# A nanobody against an Oscillospiraceae transcriptional regulator

The surface this nanobody covered was mostly helical, with tyrosines, a methionine and an isoleucine set among charged side chains and a loop glycine alongside. It belongs to a predicted transcriptional regulator from Oscillospiraceae, and the sequence may be just one domain of that protein.

Target: MAFYKRIKDLREDSDKTQKEIADYLGTCYQYYAVYEKGKSEISFERAIMLADYYNVSLDYIAERTDNKMGMCPALSKEQSEFLNTYSRLSERDKRLISSLMNEMEQQK

Starting nanobody: QVQLVESGGGLVQAEGSLRLSCLVSGDVPRIYLMGWYRQAPGKQREFVARIFFTGSTEYADSVRGRFTISKDNSKKTLYLQMGSLQPEDTAVYYCRLPTRDSYWGQGTQVTVSS

Predicted complex (target, then binder):
Amino acid sequence: MAFYKRIKDLREDSDKTQKEIADYLGTCYQYYAVYEKGKSEISFERAIMLADYYNVSLDYIAERTDNKMGMCPALSKEQSEFLNTYSRLSERDKRLISSLMNEMEQQK
Amino acid sequence: QVQLVESGGGLVQAEGSLRLSCLVSGDVPRIYLMGWYRQAPGKQREFVARIFFTGSTEYADSVRGRFTISKDNSKKTLYLQMGSLQPEDTAVYYCRLPTRDSYWGQGTQVTVSS
């Protein structure tokens, strides 16, 4: 049975009661309290709701990372600059660049 | 500013059917969950049915198999199809949208005569 112990810390850090969070999740205080104790597994739908409520990633709730924003790898400076430049291109020029990149990759 | 407006209530004979509607209007945030509750005179409000954004549904035992919750995202409308109605289903039925600020509709009366 999965236990998401970070949901208690997130609630206490937000100064919210178990009743307030239960109301948000469409359940009662008693059912919510057992989620925090690990005596019942919270559903995926309700975990998504909590991630949105606390503005954290599902990966953070699941303890797959210590980063509240999730496991997304950091982009290098070069990668970030490329994406910024690419995003400012016209749709025509975006298609031209994509076509060139595809041609170059196929000839490796 | 979210508003919920129920409709479709009325008087119906036992074993009859009704379909309740709840129109969601205003600047609506992402909806993860909506539900129906009911309150008979002199009793506490009780859960009837809810539907998650995934389409998953939950029902109170007293209505399972008789009621069906559904939604139409294009019409921003939540439905409750009530079949095999009995006098004990008589109540005011409320639509609920639980967000950080829980929203309730005004209620619609359902009366089931024997």

Every structure and effect on binding described here was computed, and none was measured. A script chose each round's substitutions and applied them to the working design, the highest-ranking sequence so far. Nanobody residues are numbered sequentially, without an antibody numbering scheme.

At the start, the binder's CDR1 loop lay against the target's Ile48, Met49 and Asp52. CDR2 gathered around the target's Glu45 and Arg46, while CDR3 reached its Asp23, Tyr24 and Tyr53.

## The charged contacts and the CDR2 ring

Round 1 combined Arg50→Leu and Glu58→Tyr in CDR2 with Arg100→Trp in CDR3, and ranked far lower. The binder's Glu58 had formed a salt bridge with target Arg46, and its two arginines had hydrogen-bonded to the backbone of target Gly26 and Tyr53. The variant could not be placed reliably on the target, and no single substitution could be blamed.

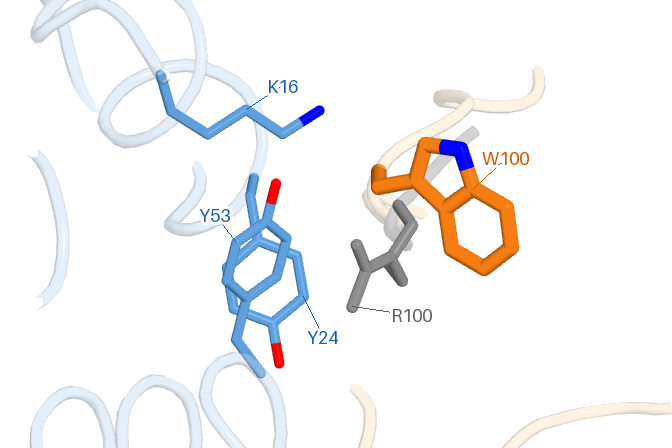
Arg100→Trp near target Lys16, Tyr24 and Tyr53, overlaid on the earlier pose, with the old side chain gray, the new one orange and target residues blue. In every panel, a dashed line is a polar contact in that particular model; the text counts only contacts that most of the models share.

Round 2 tried Phe53→Tyr in CDR2, which also ranked far lower. The phenylalanine had rested against the target's Glu45 and Ile48, and with tyrosine no dependable pose emerged. The only addition was a hydroxyl, which may have been hard to accommodate beside a nonpolar isoleucine.

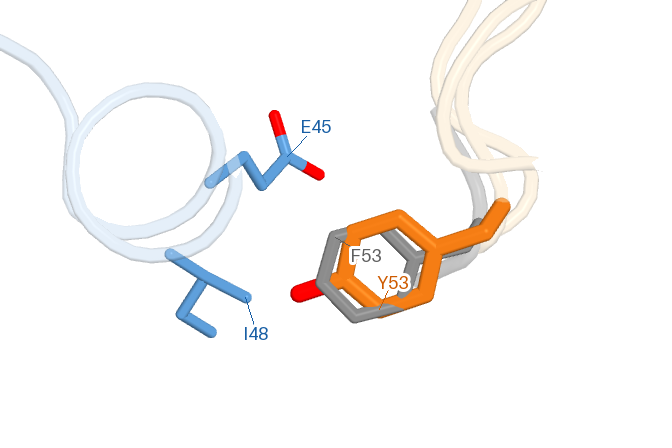
Phe53→Tyr beside target Glu45 and Ile48.

In round 3, Arg100→Pro ranked far below the working design. The arginine had lain along target Tyr53 and hydrogen-bonded to its backbone, although it also sat near the like charge of target Lys16. Proline has no hydrogen-bond donor and constrains a loop, either of which might explain why the binding mode became uncertain.

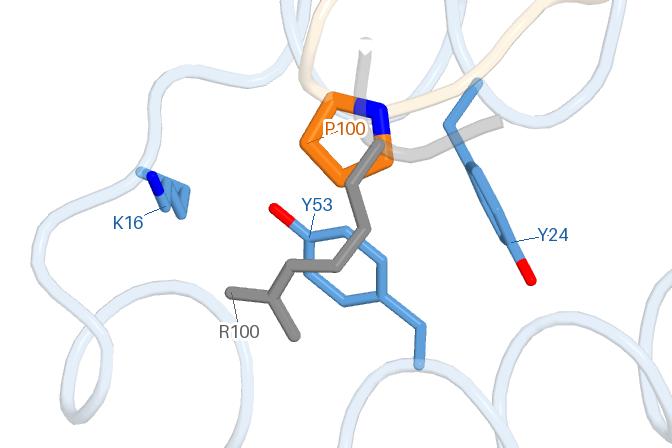
Arg100→Pro with target Lys16, Tyr24 and Tyr53.

Arg100→Asn, in round 4, ranked far lower too, again without a trustworthy pose. Asparagine can donate hydrogen bonds, but it was probably too short to reach the backbone of target Tyr53 while also covering that residue.

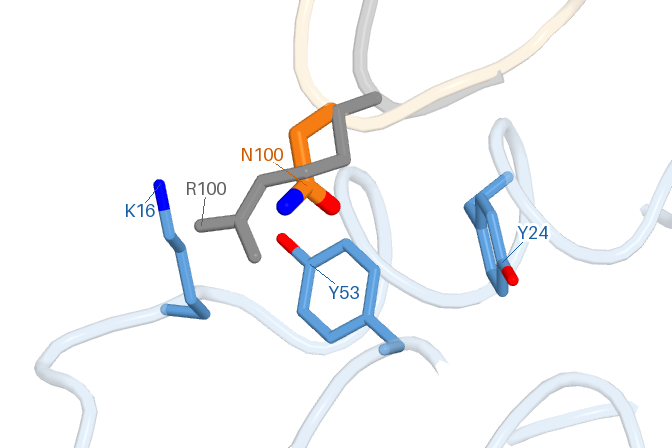
Arg100→Asn with target Lys16, Tyr24 and Tyr53.

Round 5 brought Arg100→Tyr and another much lower ranking. Even a large side chain with a donor left the complex unresolved. Together, these variants suggested that arginine's flexible reach and charged tip were worth more than any relief from repulsion by target Lys16.

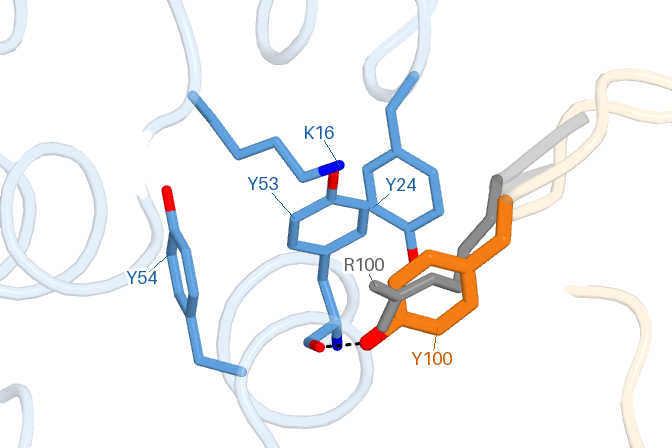
Arg100→Tyr among target Lys16, Tyr24, Tyr53 and Tyr54.

## Around the target's Met49 and Gly26

Round 6 made Tyr32→Phe in CDR1 along with Phe52→Leu and Ser56→Glu in CDR2, and ranked far lower. The binder's Tyr32 had covered target Ile48, Met49 and Asp52, its Phe52 had leaned on Glu45 and Arg46, and its Ser56 had hydrogen-bonded to Glu45. No convincing pose remained. Putting one glutamate near another may have hurt, but that effect was not isolated.

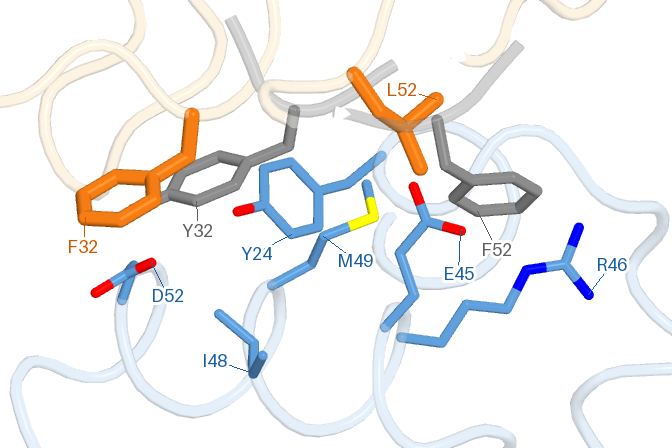
Tyr32→Phe and Phe52→Leu with target Tyr24, Glu45, Arg46, Ile48, Met49 and Asp52.

With Tyr32→Leu, round 7 ranked higher and became the working design. Leucine gave up the contact with target Ile48 but stayed against Met49 and Asp52, and the binder's Arg30 gained a salt bridge to that aspartate. The smaller side chain may have preserved the useful nonpolar packing while letting CDR1 settle differently.

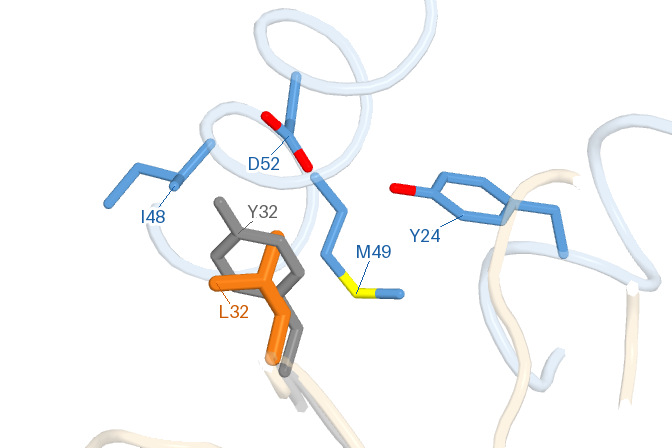
Tyr32→Leu with target Tyr24, Ile48, Met49 and Asp52.

Round 8 tested Arg50→Leu alone. It ranked higher and was carried forward. The arginine had touched target Gly26 and hydrogen-bonded to its backbone, but had also held a positive charge close to target Arg46. Leucine kept the packing on glycine, and removing the repulsion apparently outweighed the lost bond. A helpful substitution had thus been hidden in round 1's combination.

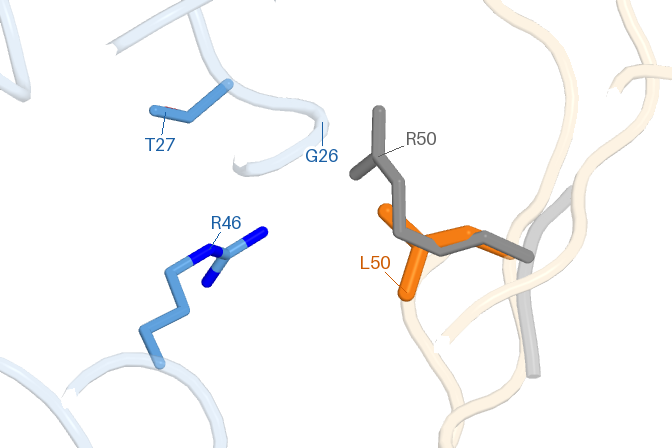
Arg50→Leu near target Gly26, Thr27 and Arg46.

## The target's acidic Glu45 and Asp52

Thr54→Ser in CDR2 ranked far lower in round 9. Threonine had both packed against and hydrogen-bonded to target Glu45. Serine, a methyl group smaller, lost the packing but kept the bond and added another through backbone. The salt bridge between binder Arg30 and target Asp52 also disappeared, so the cost may have arisen partly elsewhere in the interface.

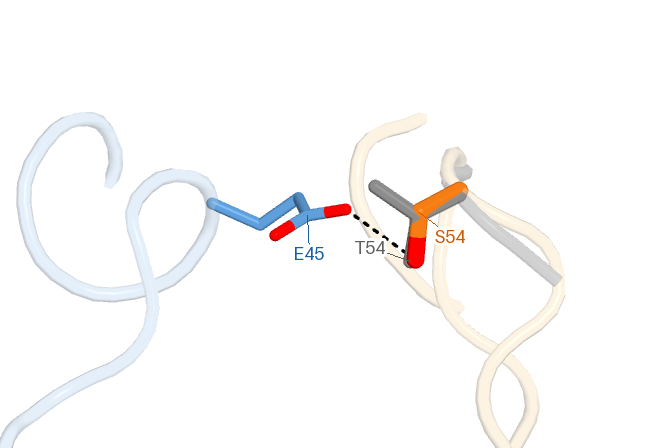
Thr54→Ser at target Glu45, with the old binder overlaid on the new pose.

Round 10 repeated Phe53→Tyr on the updated working design, where it ranked lower. This time a pose was available to inspect. Tyrosine only grazed target Glu45 and Ile48, and the neighboring binder Phe52 lost a contact with target Met49. The hydroxyl seemed to unsettle both rings.

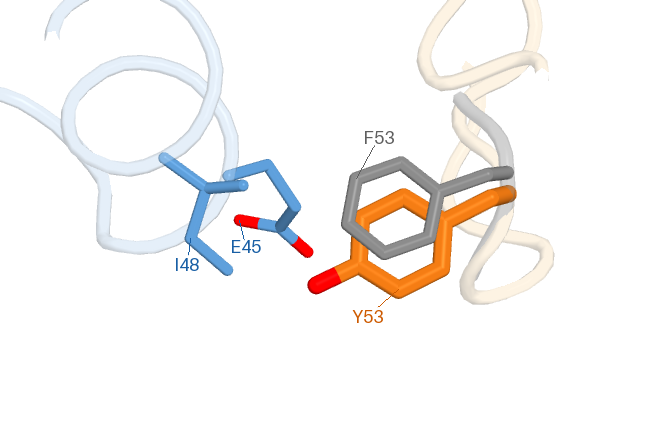
Phe53→Tyr in the updated design, beside target Glu45 and Ile48.

In round 11, Arg30→Met in CDR1 sent the design far down the ranking. Methionine is long and flexible but uncharged, so it could not reproduce the salt bridge to target Asp52. The pose became unreliable, suggesting that this version of the binder depended on the charge pair.

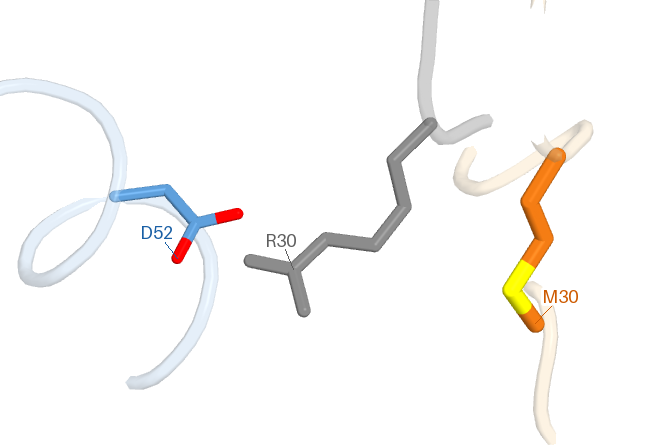
Arg30→Met near target Asp52, with the variant overlaid on the earlier pose.

## The backbone at the target's Asp23 and Tyr24

Round 12 joined Thr54→Ser and Gly55→Asp in CDR2 with Pro98→Asn in CDR3. It ranked higher, and all three entered the working design. Proline had simply rested on target Tyr24, whereas asparagine hydrogen-bonded to the backbone of both Asp23 and Tyr24. Near a helix end, exposed carbonyls make natural partners for an amide.

This time the binder's Ser54 retained both packing and a hydrogen bond with target Glu45, although its Ser56 lost a bond to that residue. Position 55 had no persistent target contact before or after. The new backbone bonds were a plausible source of the gain, but this round could not divide the credit.

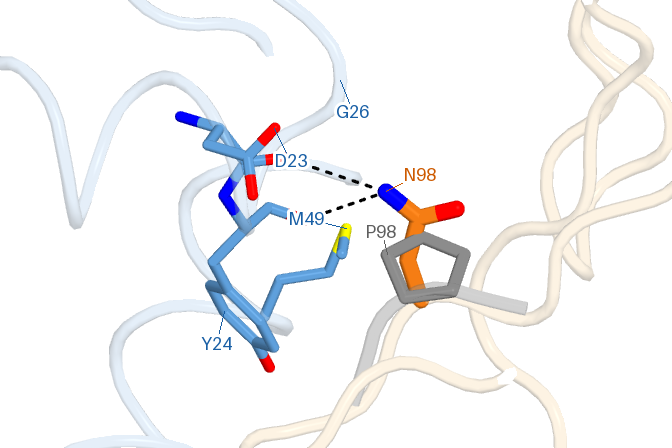
Pro98→Asn with target Asp23, Tyr24, Gly26 and Met49.

## Packing along the helix from Glu45 to Asp52

Leu33→Pro, the CDR1 substitution in round 13, ranked much lower. Proline still touched target Met49 as leucine had, but the whole pose shifted, perhaps because proline restricted the backbone. The binder's Tyr37, Phe47 and Leu50 found new contacts with target Asp23, Gly26 and Met49, respectively. These apparently did not compensate for binder Leu32 leaving Met49 and Asp52, and binder Ser54 losing its packing on Glu45.

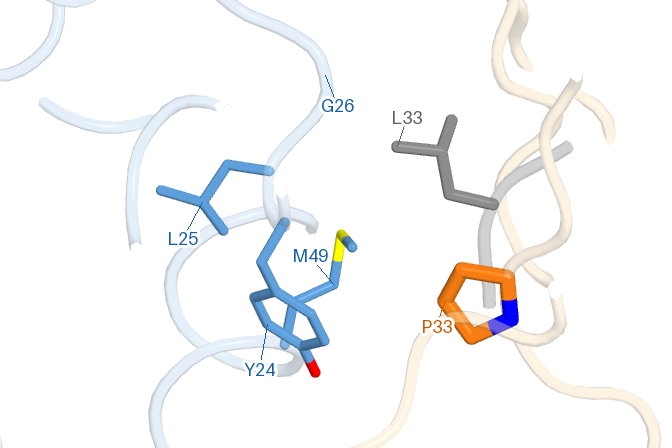
Leu33→Pro with target Tyr24, Leu25, Gly26 and Met49.

Round 14 rewrote CDR2 with Phe52→His, Phe53→His and Ser54→Tyr, and ranked far lower. The two phenylalanines had together covered target Glu45, Arg46, Ile48 and Met49, with the serine bonded to Glu45. The variant had no credible placement. More polar rings and extra bulk at position 54 could each have contributed.

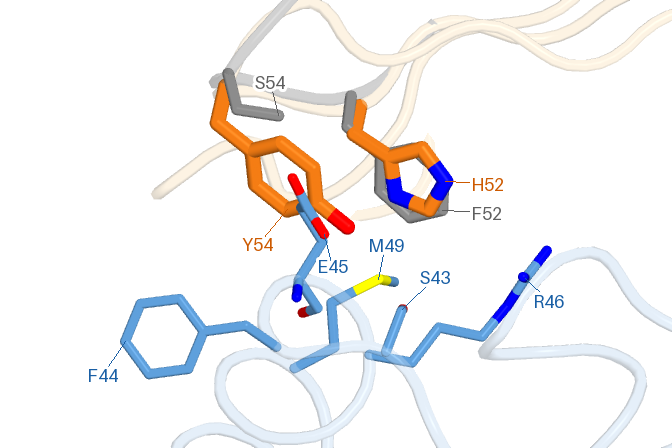
Phe52→His and Ser54→Tyr overlaid on the earlier pose, with target Ser43, Phe44, Glu45, Arg46 and Met49.

For round 15 the substitution was Phe53→Leu, and the result ranked far lower. Leucine held neither of the ring's contacts with target Glu45 and Ile48. The binder's Phe52 also came away from Met49, and its Ser54 stopped packing against Glu45. Taken with the tyrosine variants, this suggested that the site wanted a side chain both flat and nonpolar.

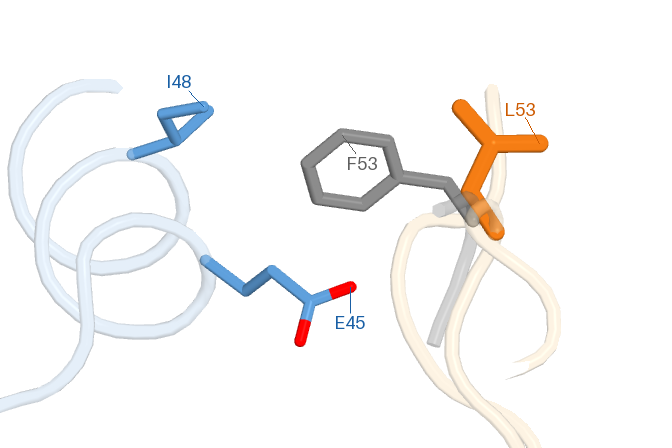
Phe53→Leu beside target Glu45 and Ile48.

## The CDR3 and CDR2 sides of the patch

Round 16 applied the reversion Asn98→Pro, which ranked far lower. The hydrogen bonds to the backbone of target Asp23 and Tyr24 vanished, and proline only brushed Tyr24. Because the other round 12 substitutions stayed in place, this showed that the asparagine mattered in its own right to the predicted binding.

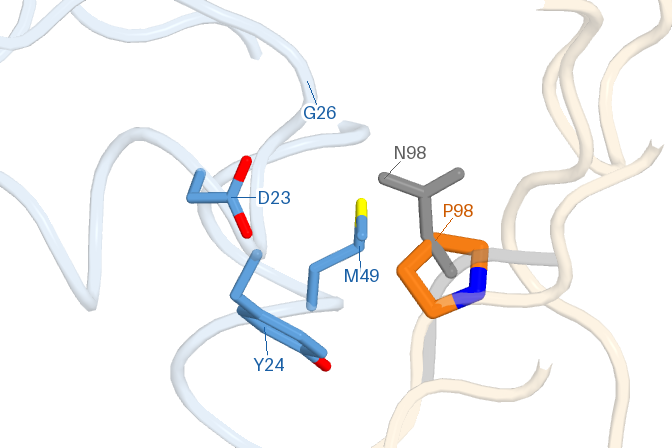
Asn98→Pro with target Asp23, Tyr24, Gly26 and Met49.

Phe52→Met, Phe53→Tyr and Ser56→Trp, all in CDR2, together ranked far lower in round 17. Methionine kept target Glu45 but lost Arg46 and Met49, while tyrosine left Ile48 and scarcely reached Glu45. Tryptophan found no lasting contact where serine had made a marginal one. The binder's Ser54 traded its packing on Glu45 for a backbone hydrogen bond, and its Leu32 lost target Asp52. The thinner packing probably explained the drop, though no one substitution was isolated.

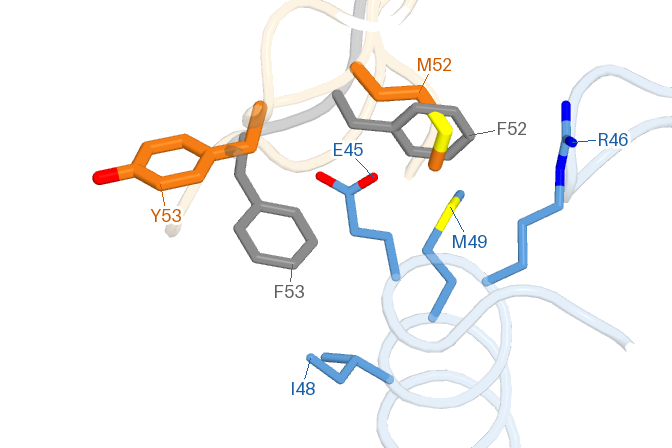
Phe52→Met and Phe53→Tyr with target Glu45, Arg46, Ile48 and Met49.

## What this target wants

The round 12 design was the best overall, ranking far higher than the start with a confidently predicted interface. It carried Tyr32→Leu, Arg50→Leu, Thr54→Ser, Gly55→Asp and Pro98→Asn.

Final nanobody: QVQLVESGGGLVQAEGSLRLSCLVSGDVPRILLMGWYRQAPGKQREFVALIFFSDSTEYADSVRGRFTISKDNSKKTLYLQMGSLQPEDTAVYYCRLNTRDSYWGQGTQVTVSS

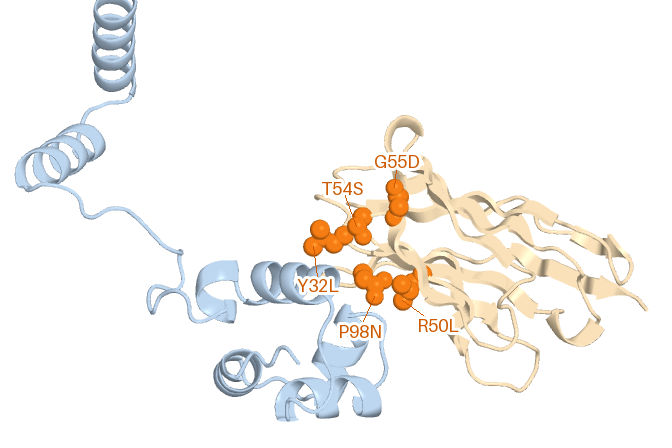
The final complex, with the target pale blue, the binder pale orange and side chains that differ from the start shown as orange spheres.

The predictions favored a nonpolar center: binder leucines at 32 and 33 against target Met49, a leucine at 50 over target Gly26, and phenylalanines at 52 and 53 spanning target Glu45 to Met49. Phe53 was especially particular, while Phe52 was only changed in combinations.

Around that center, they favored well-placed hydrogen-bond donors. Binder Asn98 bonded to the backbone of target Asp23 and Tyr24, and binder Arg100 to that of target Tyr53. A small hydroxyl side chain at 54 met target Glu45, with serine versus threonine depending on context. Binder Glu58 paired with target Arg46, and binder Arg96 with target Asp23, though neither was tested alone. Arg30 also looked worth keeping, even though its salt bridge was not among the final contacts.

The predictions argued against a positive charge at binder position 50, proline at 33 or 98, tyrosine or leucine at 53, and any of the replacements tried for Arg100.